How does a small helical protein grip a surface where charged and polar side chains crowd around a few greasy ones? That is the problem posed by this site on a DUF4304 domain-containing protein from Campylobacter. Covering the hydrophobic parts also takes water away from their polar neighbors, which then need new partners.

The target sequence: MKEIFETLINQTAKPLLKENGFTKKGLNFFKKQNELIFTINFQKSSANSPFETKFYINCGVYASIFDTTLGKNAPLYPKEYECHFRERISTILKENDGYFIDQNTDMNELGKKLTQDLNLAVKFLDEIKSADELMKILLAKGGLNLIDTIFEYLLASKNEKIFIEQSWKLYVKYGNEARWQIFENKINKMLEKYGLEKINFNETVKRSD

The starting binder, 64 residues long: MPIKLSDAENDDLDYLLSYFLRKPMDVPPSPEEKAKLRSFAAMKFGDRGQDYYDAYMANLERRQ

The two are predicted to dock like this:
């Protein structure tokens, strides 16, 4: 099964991705598009056996400006875990997760499925044209993992209204929790760094006037 | 009161350690890097942040 997996990657995935501008390094494929790097990673399941291979496909988008804005070096070949956007191909395509190979697998049908999925994934990635569009995706996705990156980019790119909106969303969600002090400290440091007025979060407590 | 991390929680903390510190997971974090991860856990998990941090560090040490 291990050799069948490698053959599938090299004969189906590699030519398709190379035609679309990707460069292969092991199980990782990279495409540079302006200041973005798109990644497609093939990940074997740790629960495989000699008779069965399950693998996953991970898609990523890396923006060098997000790192350089933080004063960090930007890798030329970002690992999947270094990407700012990270999703399973199954999540992007709204399908069941994982690809399965055993003795009964119709490899022609699997090859066709892989081709269809990769073409759709490449189309999805190619529609992301800029760091600003990537930032919109990250903001819509939400979460706390990239808060420092998001804050720095928004202010460095003069998106102050969006920064203020995000700060208020954090206050609405976490303002009554002990951790609010962590968020408020981050927000105040960013405002001071960029010479902006402090946000009065108490203003919503008073209805008036 | 040991806390068990879900696979998703472990993956999130692995991601942030690797992304935030630019280190492979087989390179142990420094005391300064651990402090940053502890602060992140407090932000992400609120009152249980220390418990999540402790569980993650125990898992990381087992992998070393």
């Amino acid at each position: 099964m291990k050799e069948i997996f490698e053959t599938l990657i090299n004969q189906t995935a590699k030519p398709l991705l190379k035609e679309n501008g990707f460069t292969k390094k092991g199980l990782n494929f990279f495409k540079k598009q302006n200041e973005l790097i798109f990644t497609i990673n093939f990940q074997k399941s740790s629960a495989n056996s000699p008779f069965e291979t399950k693998f996953y496909i991970n898609c990523g988008v890396y923006a060098s400006i997000f790192d350089t804005t933080l004063g960090k070096n930007a890798p030329l070949y970002p690992k999947e875990y270094e990407c700012h956007f990270r999703e399973r191909i199954s999540t992007i395509l709204k399908e069941n997760d994982g690809y399965f190979i055993d003795q009964n697998t119709d490899m022609n049908e699997l090859g066709k499925k892989l081709t269809q999925d990769l073409n759709l994934a490449v189309k999805f990635l190619d529609e992301i044209k800029s760091a600003d569009e990537l930032m919109k995706i990250l903001l819509a996705k939400g979460g706390l993992n990239l808060i420092d990156t998001i804050f720095e980019y928004l202010l460095a790119s003069k998106n102050e209204k969006i920064f203020i909106e995000q700060s208020w969303k954090l206050y609405v969600k976490y303002g009554n929790e002990a951790r609010w002090q962590i968020f408020e400290n981050k927000i105040n440091k960013m405002l001071e760094k960029y010479g902006l007025e402090k946000i009065n979060f108490n203003e919503t407590v008073k209805r008036s006037d | 009161m040991p806390i068990k991390l879900s696979d998703a929680e472990n993956d999130d903390l692995d991601y942030l350690l690797s992304y935030f510190l630019r280190k492979p997971m087989d390179v142990p974090p420094s005391p300064e890097e651990k402090a940053k991860l502890r602060s992140f856990a407090a932000m992400k998990f609120g009152d249980r942040g220390q418990d999540y941090y402790d569980a993650y560090m125990a898992n990381l040490e087992r992998r070393q």

Every structure and outcome here is a prediction, with no experimental measurement behind it. Each step makes substitutions in the template, meaning the best design so far, and is compared with it.

## Step 1: R22M+M43F

Does R22M+M43F help or hurt predicted binding? It hurts badly. In the binder's loop, R22 forms salt bridges with target D67 and E82, while M43 in helix 2 nestles among target L144, I147, I182, F183 and K186. The variant cannot be placed reliably. Lost charge or a rigid ring in place of flexible methionine could be responsible.

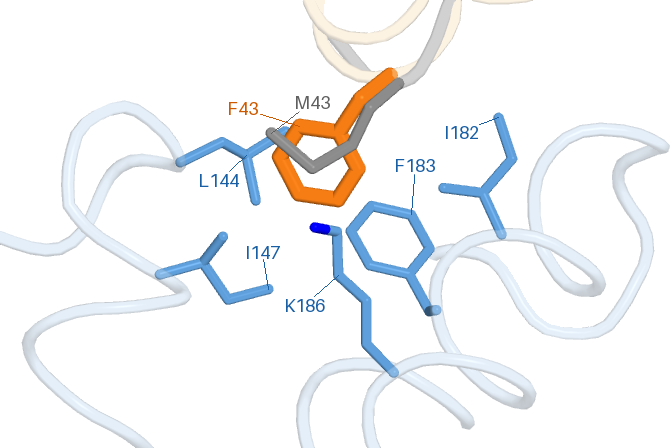
M43F overlaid on the earlier pose, with the old side chain gray, the new one orange, and target L144, I147, I182, F183 and K186 blue. Only one of the repeated predictions is pictured each time, with dashes for its possible hydrogen bonds; the discussion ignores those that don't recur across predictions.

## Step 2: Y19H

Is the Y19H variant predicted to bind worse than the template? No, it is far better, and becomes the template. On helix 1, tyrosine hydrogen-bonds to target D67, H84 and T149. Histidine instead bonds to target N145 and the C83 backbone, lying against Y81, R86 and L146.

The binder shifts: Y15 and S18 leave target Y81 and gain hydrogen bonds to R86, and binder F20 reaches target N145. The smaller polar ring may let the whole helix sit better.

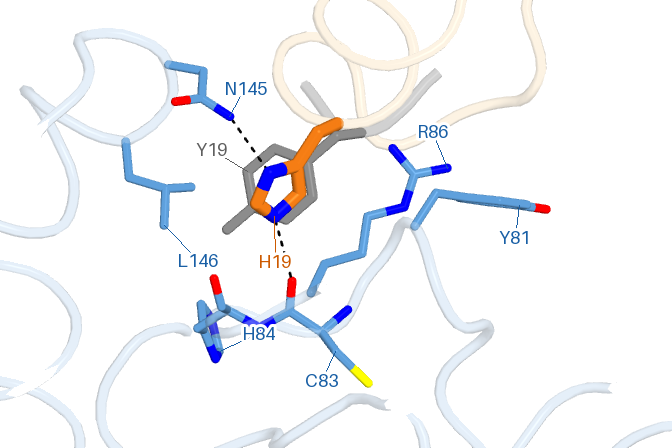
Y19H near target C83, R86 and N145, with the old binder overlaid on the new pose.

## Step 3: H19L+G46W

Is predicted binding increased, decreased or unchanged by H19L+G46W? Sharply decreased. Leucine cannot make histidine's side-chain hydrogen bonds, and tryptophan adds bulk at a loop glycine that only grazes target R179. No dependable pose emerges, and either substitution could be the cause.

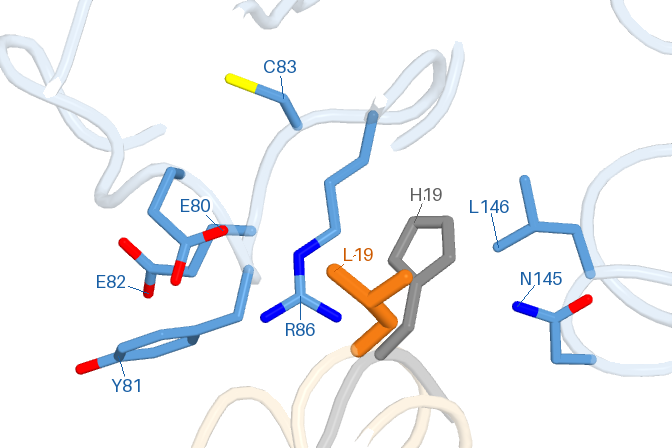
H19L overlaid on the earlier pose near target C83, R86 and N145.

## Step 4: S18A+R22P

Does S18A+R22P help or hurt? It greatly hurts modelled binding. Alanine lacks the hydroxyl that binder S18 offers target R86. Proline gives up R22's salt bridge to target D67 and hydrogen bond to the E82 backbone, and may also distort the loop. The variant's placement is uncertain.

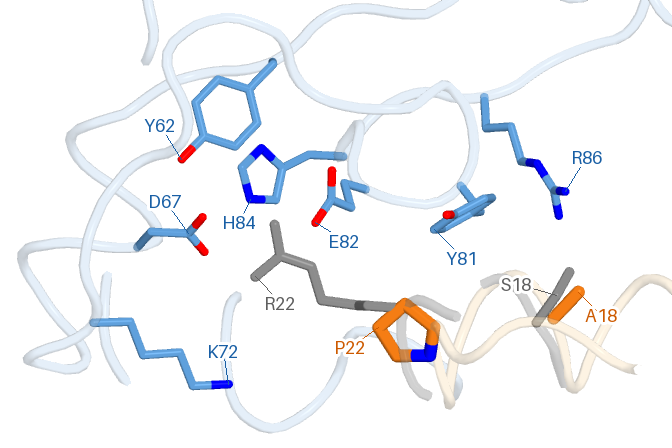
S18A+R22P overlaid on the earlier pose near target D67, E82 and R86.

## Step 5: Y15W+F20V

Is Y15W+F20V expected to bind worse? No, it is better, and both substitutions carry forward. On helix 1, W15 keeps a backbone hydrogen bond to target R86 and spreads its packing from R86 to N58, E87 and R88. Binder V20 touches target N145, as phenylalanine does. The broader ring plausibly explains the gain, though neither substitution is tested alone.

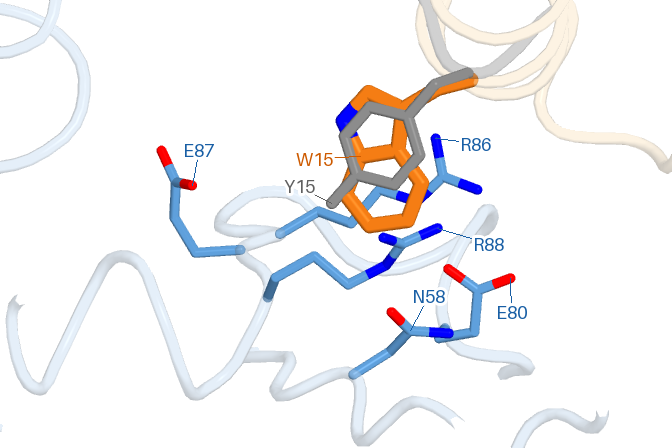
Y15W beside target N58, R86, E87 and R88.

## Step 6: W15R+S39F

Does computed binding rise, fall or hold with W15R+S39F? It falls steeply. Arginine replaces the broad ring with a positive charge near target R86 and R88, which may repel it. Phenylalanine enlarges a helix 2 residue that just brushes target I182. The new contacts are unresolved.

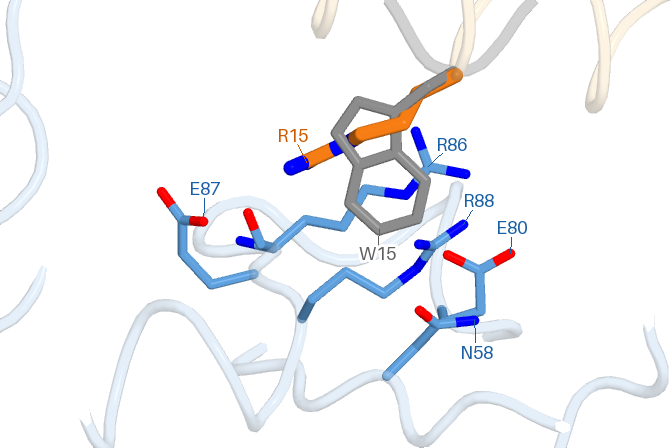
W15R overlaid on the earlier pose near target R86, E87 and R88.

## Step 7: F40R

Does F40R help or hurt predicted binding? It hurts severely. Binder F40, on helix 2, rests against target L144 and N145, and the arginine variant finds no convincing pose. This lone substitution suggests that the spot suits a hydrophobic ring better than a long, charged chain.

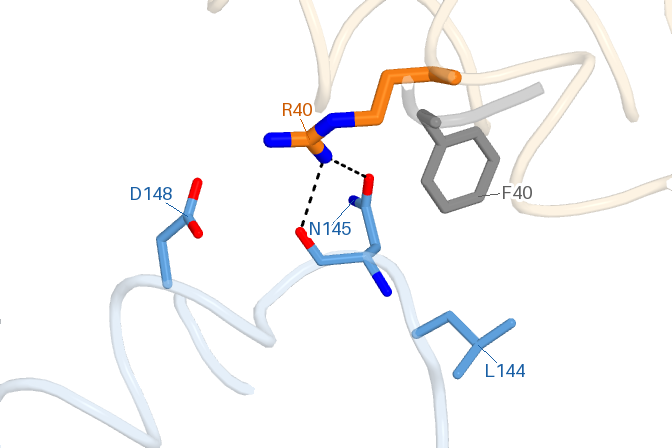
F40R beside target L144, N145 and D148.

## Step 8: K23F+M43W

Is K23F+M43W a worse binder in the predictions? Yes, far worse. Binder K23, in the loop, hardly meets target Y81, whereas M43 sits among target I147, I182, F183 and K186. As in step 1, a ring at 43 accompanies an unreliable pose. Crowding is plausible, but both steps include a second substitution.

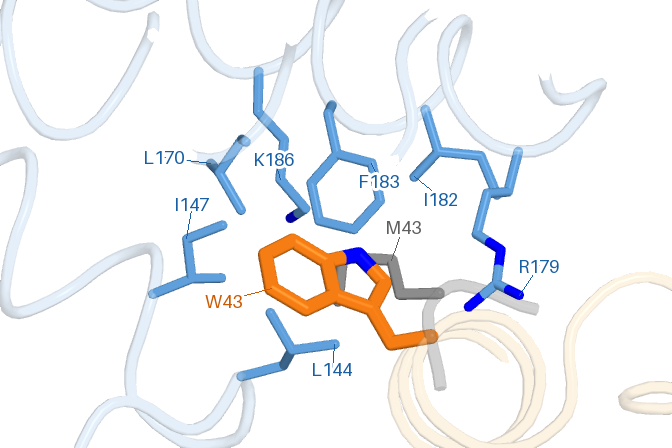
M43W overlaid on the earlier pose near target I147, I182, F183 and K186.

## Step 9: H19F+F40Q

Which way does H19F+F40Q move predicted affinity? Far down. Phenylalanine keeps a ring at 19 but cannot hydrogen-bond to target C83 or N145 as histidine does. Glutamine replaces the aromatic face against target L144 with a polar amide. Either loss might explain why the binder has no clear placement.

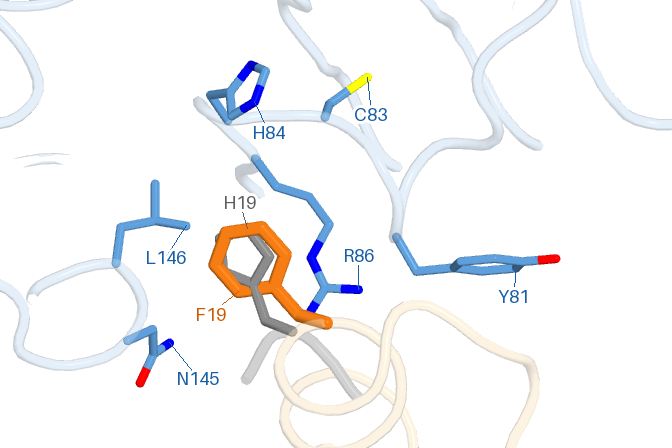
H19F beside target C83, R86, N145 and L146.

## Step 10: V20A+R22P

Does V20A+R22P help or hurt? It does heavy damage to computed binding. Alanine offers target N145 less surface than valine, and proline again removes the charge that pairs with target D67. No trustworthy pose remains. The echo of step 4 points toward position 22 without isolating it.

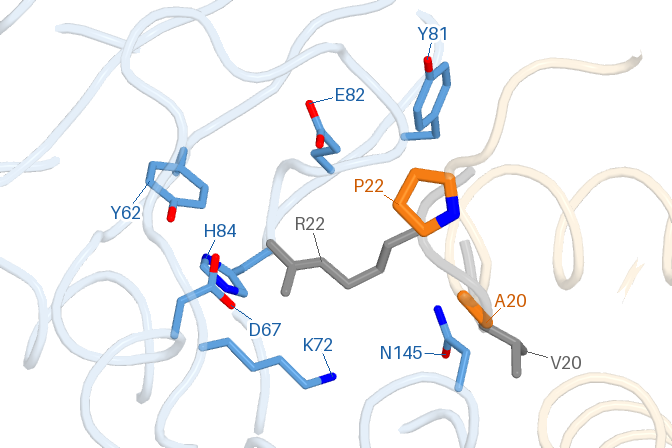
V20A+R22P overlaid on the earlier pose near target D67, E82 and N145.

## Step 11: L16N+H19D

Is L16N+H19D predicted to bind worse? Yes, much worse. Binder D19 gains a salt bridge to target R86 and touches N145, but loses histidine's hydrogen bonds and its contact with L146. On the same helix, positions 16 and 20 lose hold of target N145, and W15 loses its backbone bond to target R86. The new charge pair apparently cannot compensate.

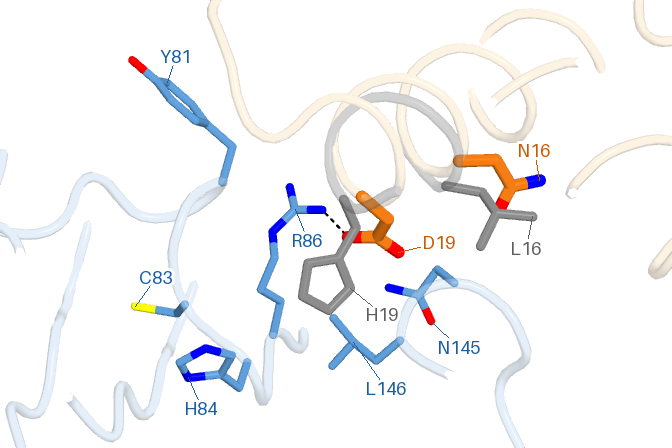
L16N+H19D beside target C83, R86, N145 and L146.

## Step 12: S18A+R22G

Is expected binding increased, decreased or unchanged by S18A+R22G? Greatly decreased. The side-chain links to target R86, D67 and E82 are removed, and the pose becomes uncertain. Since flexible glycine also fares badly, proline's rigidity is probably not the whole explanation for step 4.

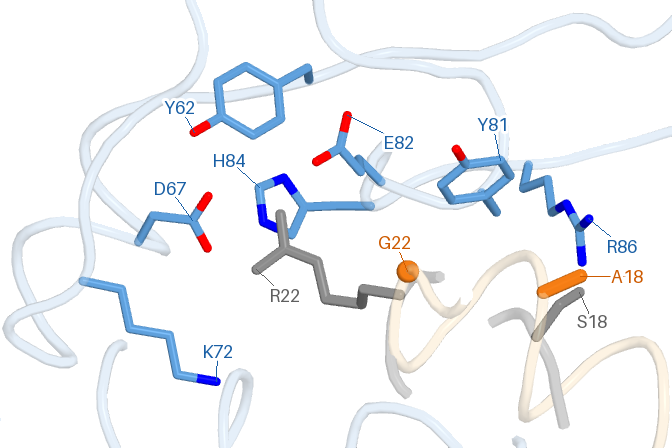
S18A+R22G overlaid on the earlier pose near target D67, E82 and R86.

## Step 13: S18V+H19D

Does S18V+H19D help or hurt modelled binding? It hurts a great deal. Binder V18 lies against target Y81 and R86 without serine's hydrogen bond. Binder D19 pairs with target R86 and bonds to N145, yet again misses C83 and L146. Histidine's fit may matter more than complementary charge, although valine could share the blame.

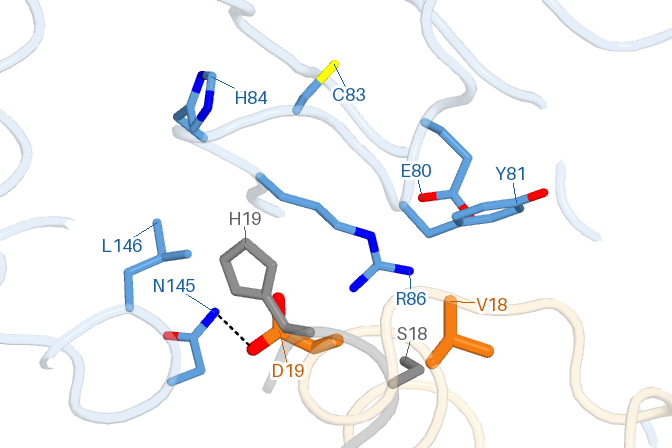
S18V+H19D beside target Y81, C83, R86 and N145.

## Step 14: K44I

Is K44I expected to bind worse? Yes, by a wide margin. In the template, K44 on helix 2 meets target R179 through a backbone hydrogen bond, which isoleucine could in principle keep. Yet the variant has no reliable pose, a result the contacts do not explain.

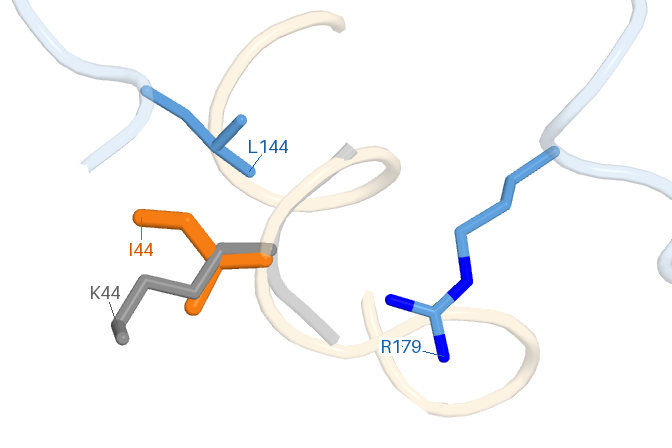
K44I overlaid on the earlier pose near target L144 and R179.

## Step 15: R22M+F40V

Does predicted affinity rise, fall or hold with R22M+F40V? It falls sharply. Methionine keeps much of arginine's length but has no charge for target D67, and valine has less reach than phenylalanine toward target L144 and N145. Both may matter, but the new contacts cannot be determined.

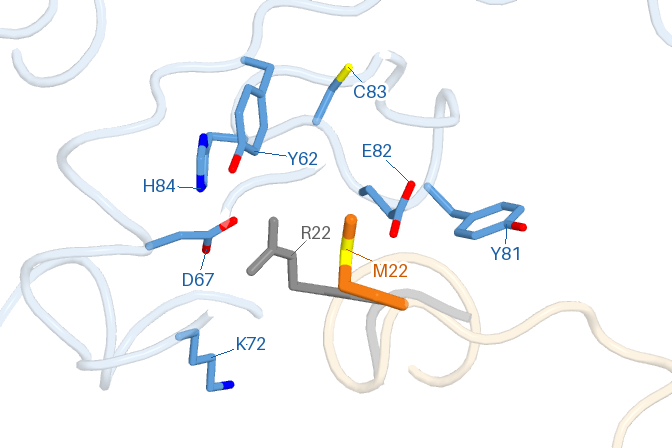
R22M overlaid on the earlier pose near target D67, K72 and E82.

## Step 16: S18D+V20S

Does S18D+V20S help or hurt? It strongly hurts predicted binding. Aspartate could in principle pair with target R86, the partner of binder S18, but no credible pose supports that. The cost may lie in burying its charge, or in losing valine's nonpolar contact with target N145.

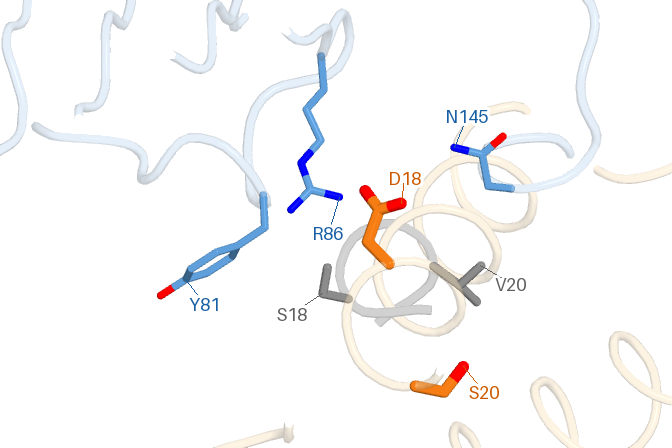
S18D+V20S overlaid on the earlier pose near target Y81, R86 and N145.

## Step 17: K23I+F40M

Is computed binding worse with K23I+F40M? Yes, far worse. Methionine is hydrophobic but lacks the flat face that binder F40 presents to target L144 and N145. Isoleucine might also disturb the loop, although K23 only skims target Y81. With the pose unsettled, both explanations stay open.

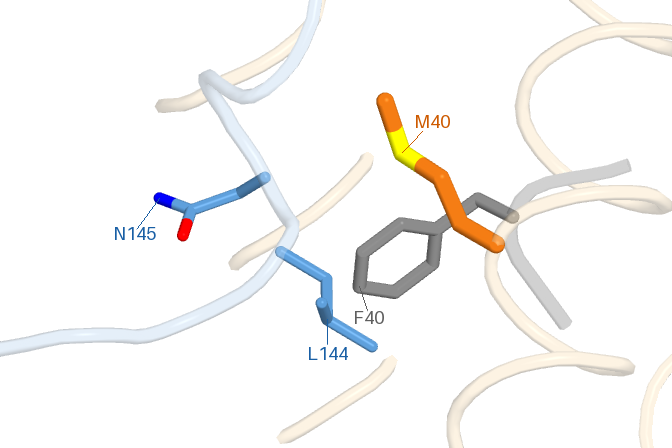
F40M beside target L144 and N145.

## Step 18: L16E+S39E

Is predicted binding increased, decreased or unchanged by L16E+S39E? Increased, and both substitutions join the template. Where serine scarcely reaches target I182, binder E39 lies along I182 and K186 and forms a salt bridge with that lysine, despite the like charge of target D148 nearby.

Binder E16 trades leucine's packing against target N145 for a backbone hydrogen bond. Binder D7 and D11 gain contacts with target A47 and Y56 respectively, while H19 loses its hydrogen bond to target N145. The salt bridge may contribute, but the credit belongs to the pair.

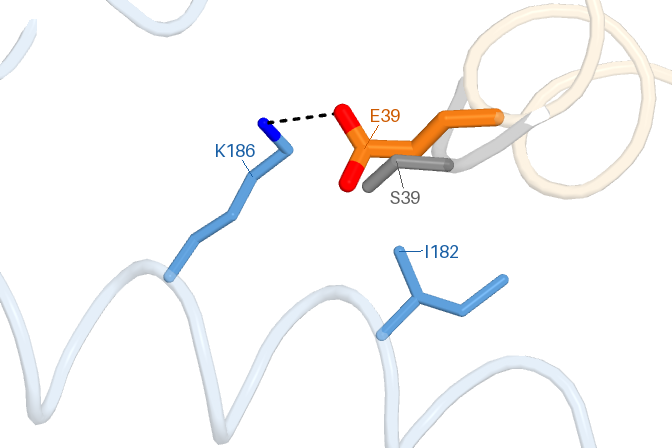
S39E beside target I182 and K186.

## What this target wants

The best design combines Y15W+L16E+Y19H+F20V+S39E and is predicted to bind far better than the start, with a confidently modelled interface.

Its sequence: MPIKLSDAENDDLDWELSHVLRKPMDVPPSPEEKAKLREFAAMKFGDRGQDYYDAYMANLERRQ

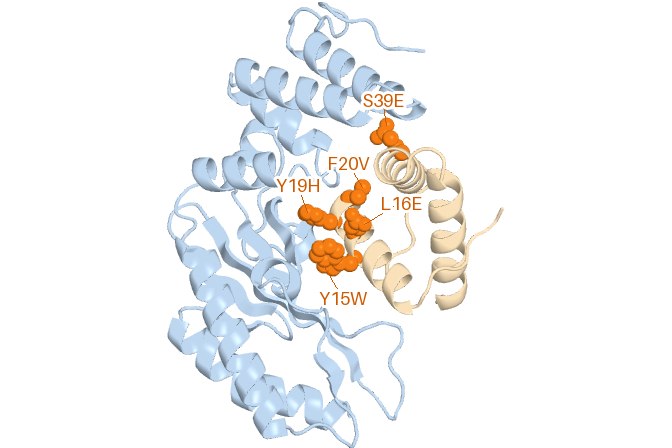
The final complex, with the target pale blue, the binder pale orange and side chains that differ from the start as orange spheres.

On binder helix 1, the predictions favor a compact polar ring at 19, where histidine reaches the target's C83 backbone. They also favor a broad aromatic at 15 across target R86 to R88, a small hydroxyl at 18 for R86, and modest nonpolar bulk at 20 against N145. In the binder's loop, they favor arginine at 22 for target D67 and E82.

On helix 2, they favor phenylalanine at 40 against target L144 and N145, flexible methionine at 43 against I182 and F183, and keeping lysine at 44. Glutamate at 39, facing target K186, is favored together with glutamate at 16.

The clearest things to avoid are tyrosine at 19, arginine at 40 and isoleucine at 44, each compared alone. Paired substitutions also argue, less directly, against removing the charge at 22, replacing H19 with an acidic or purely hydrophobic residue, adding positive charge at 15, or putting a ring at 43.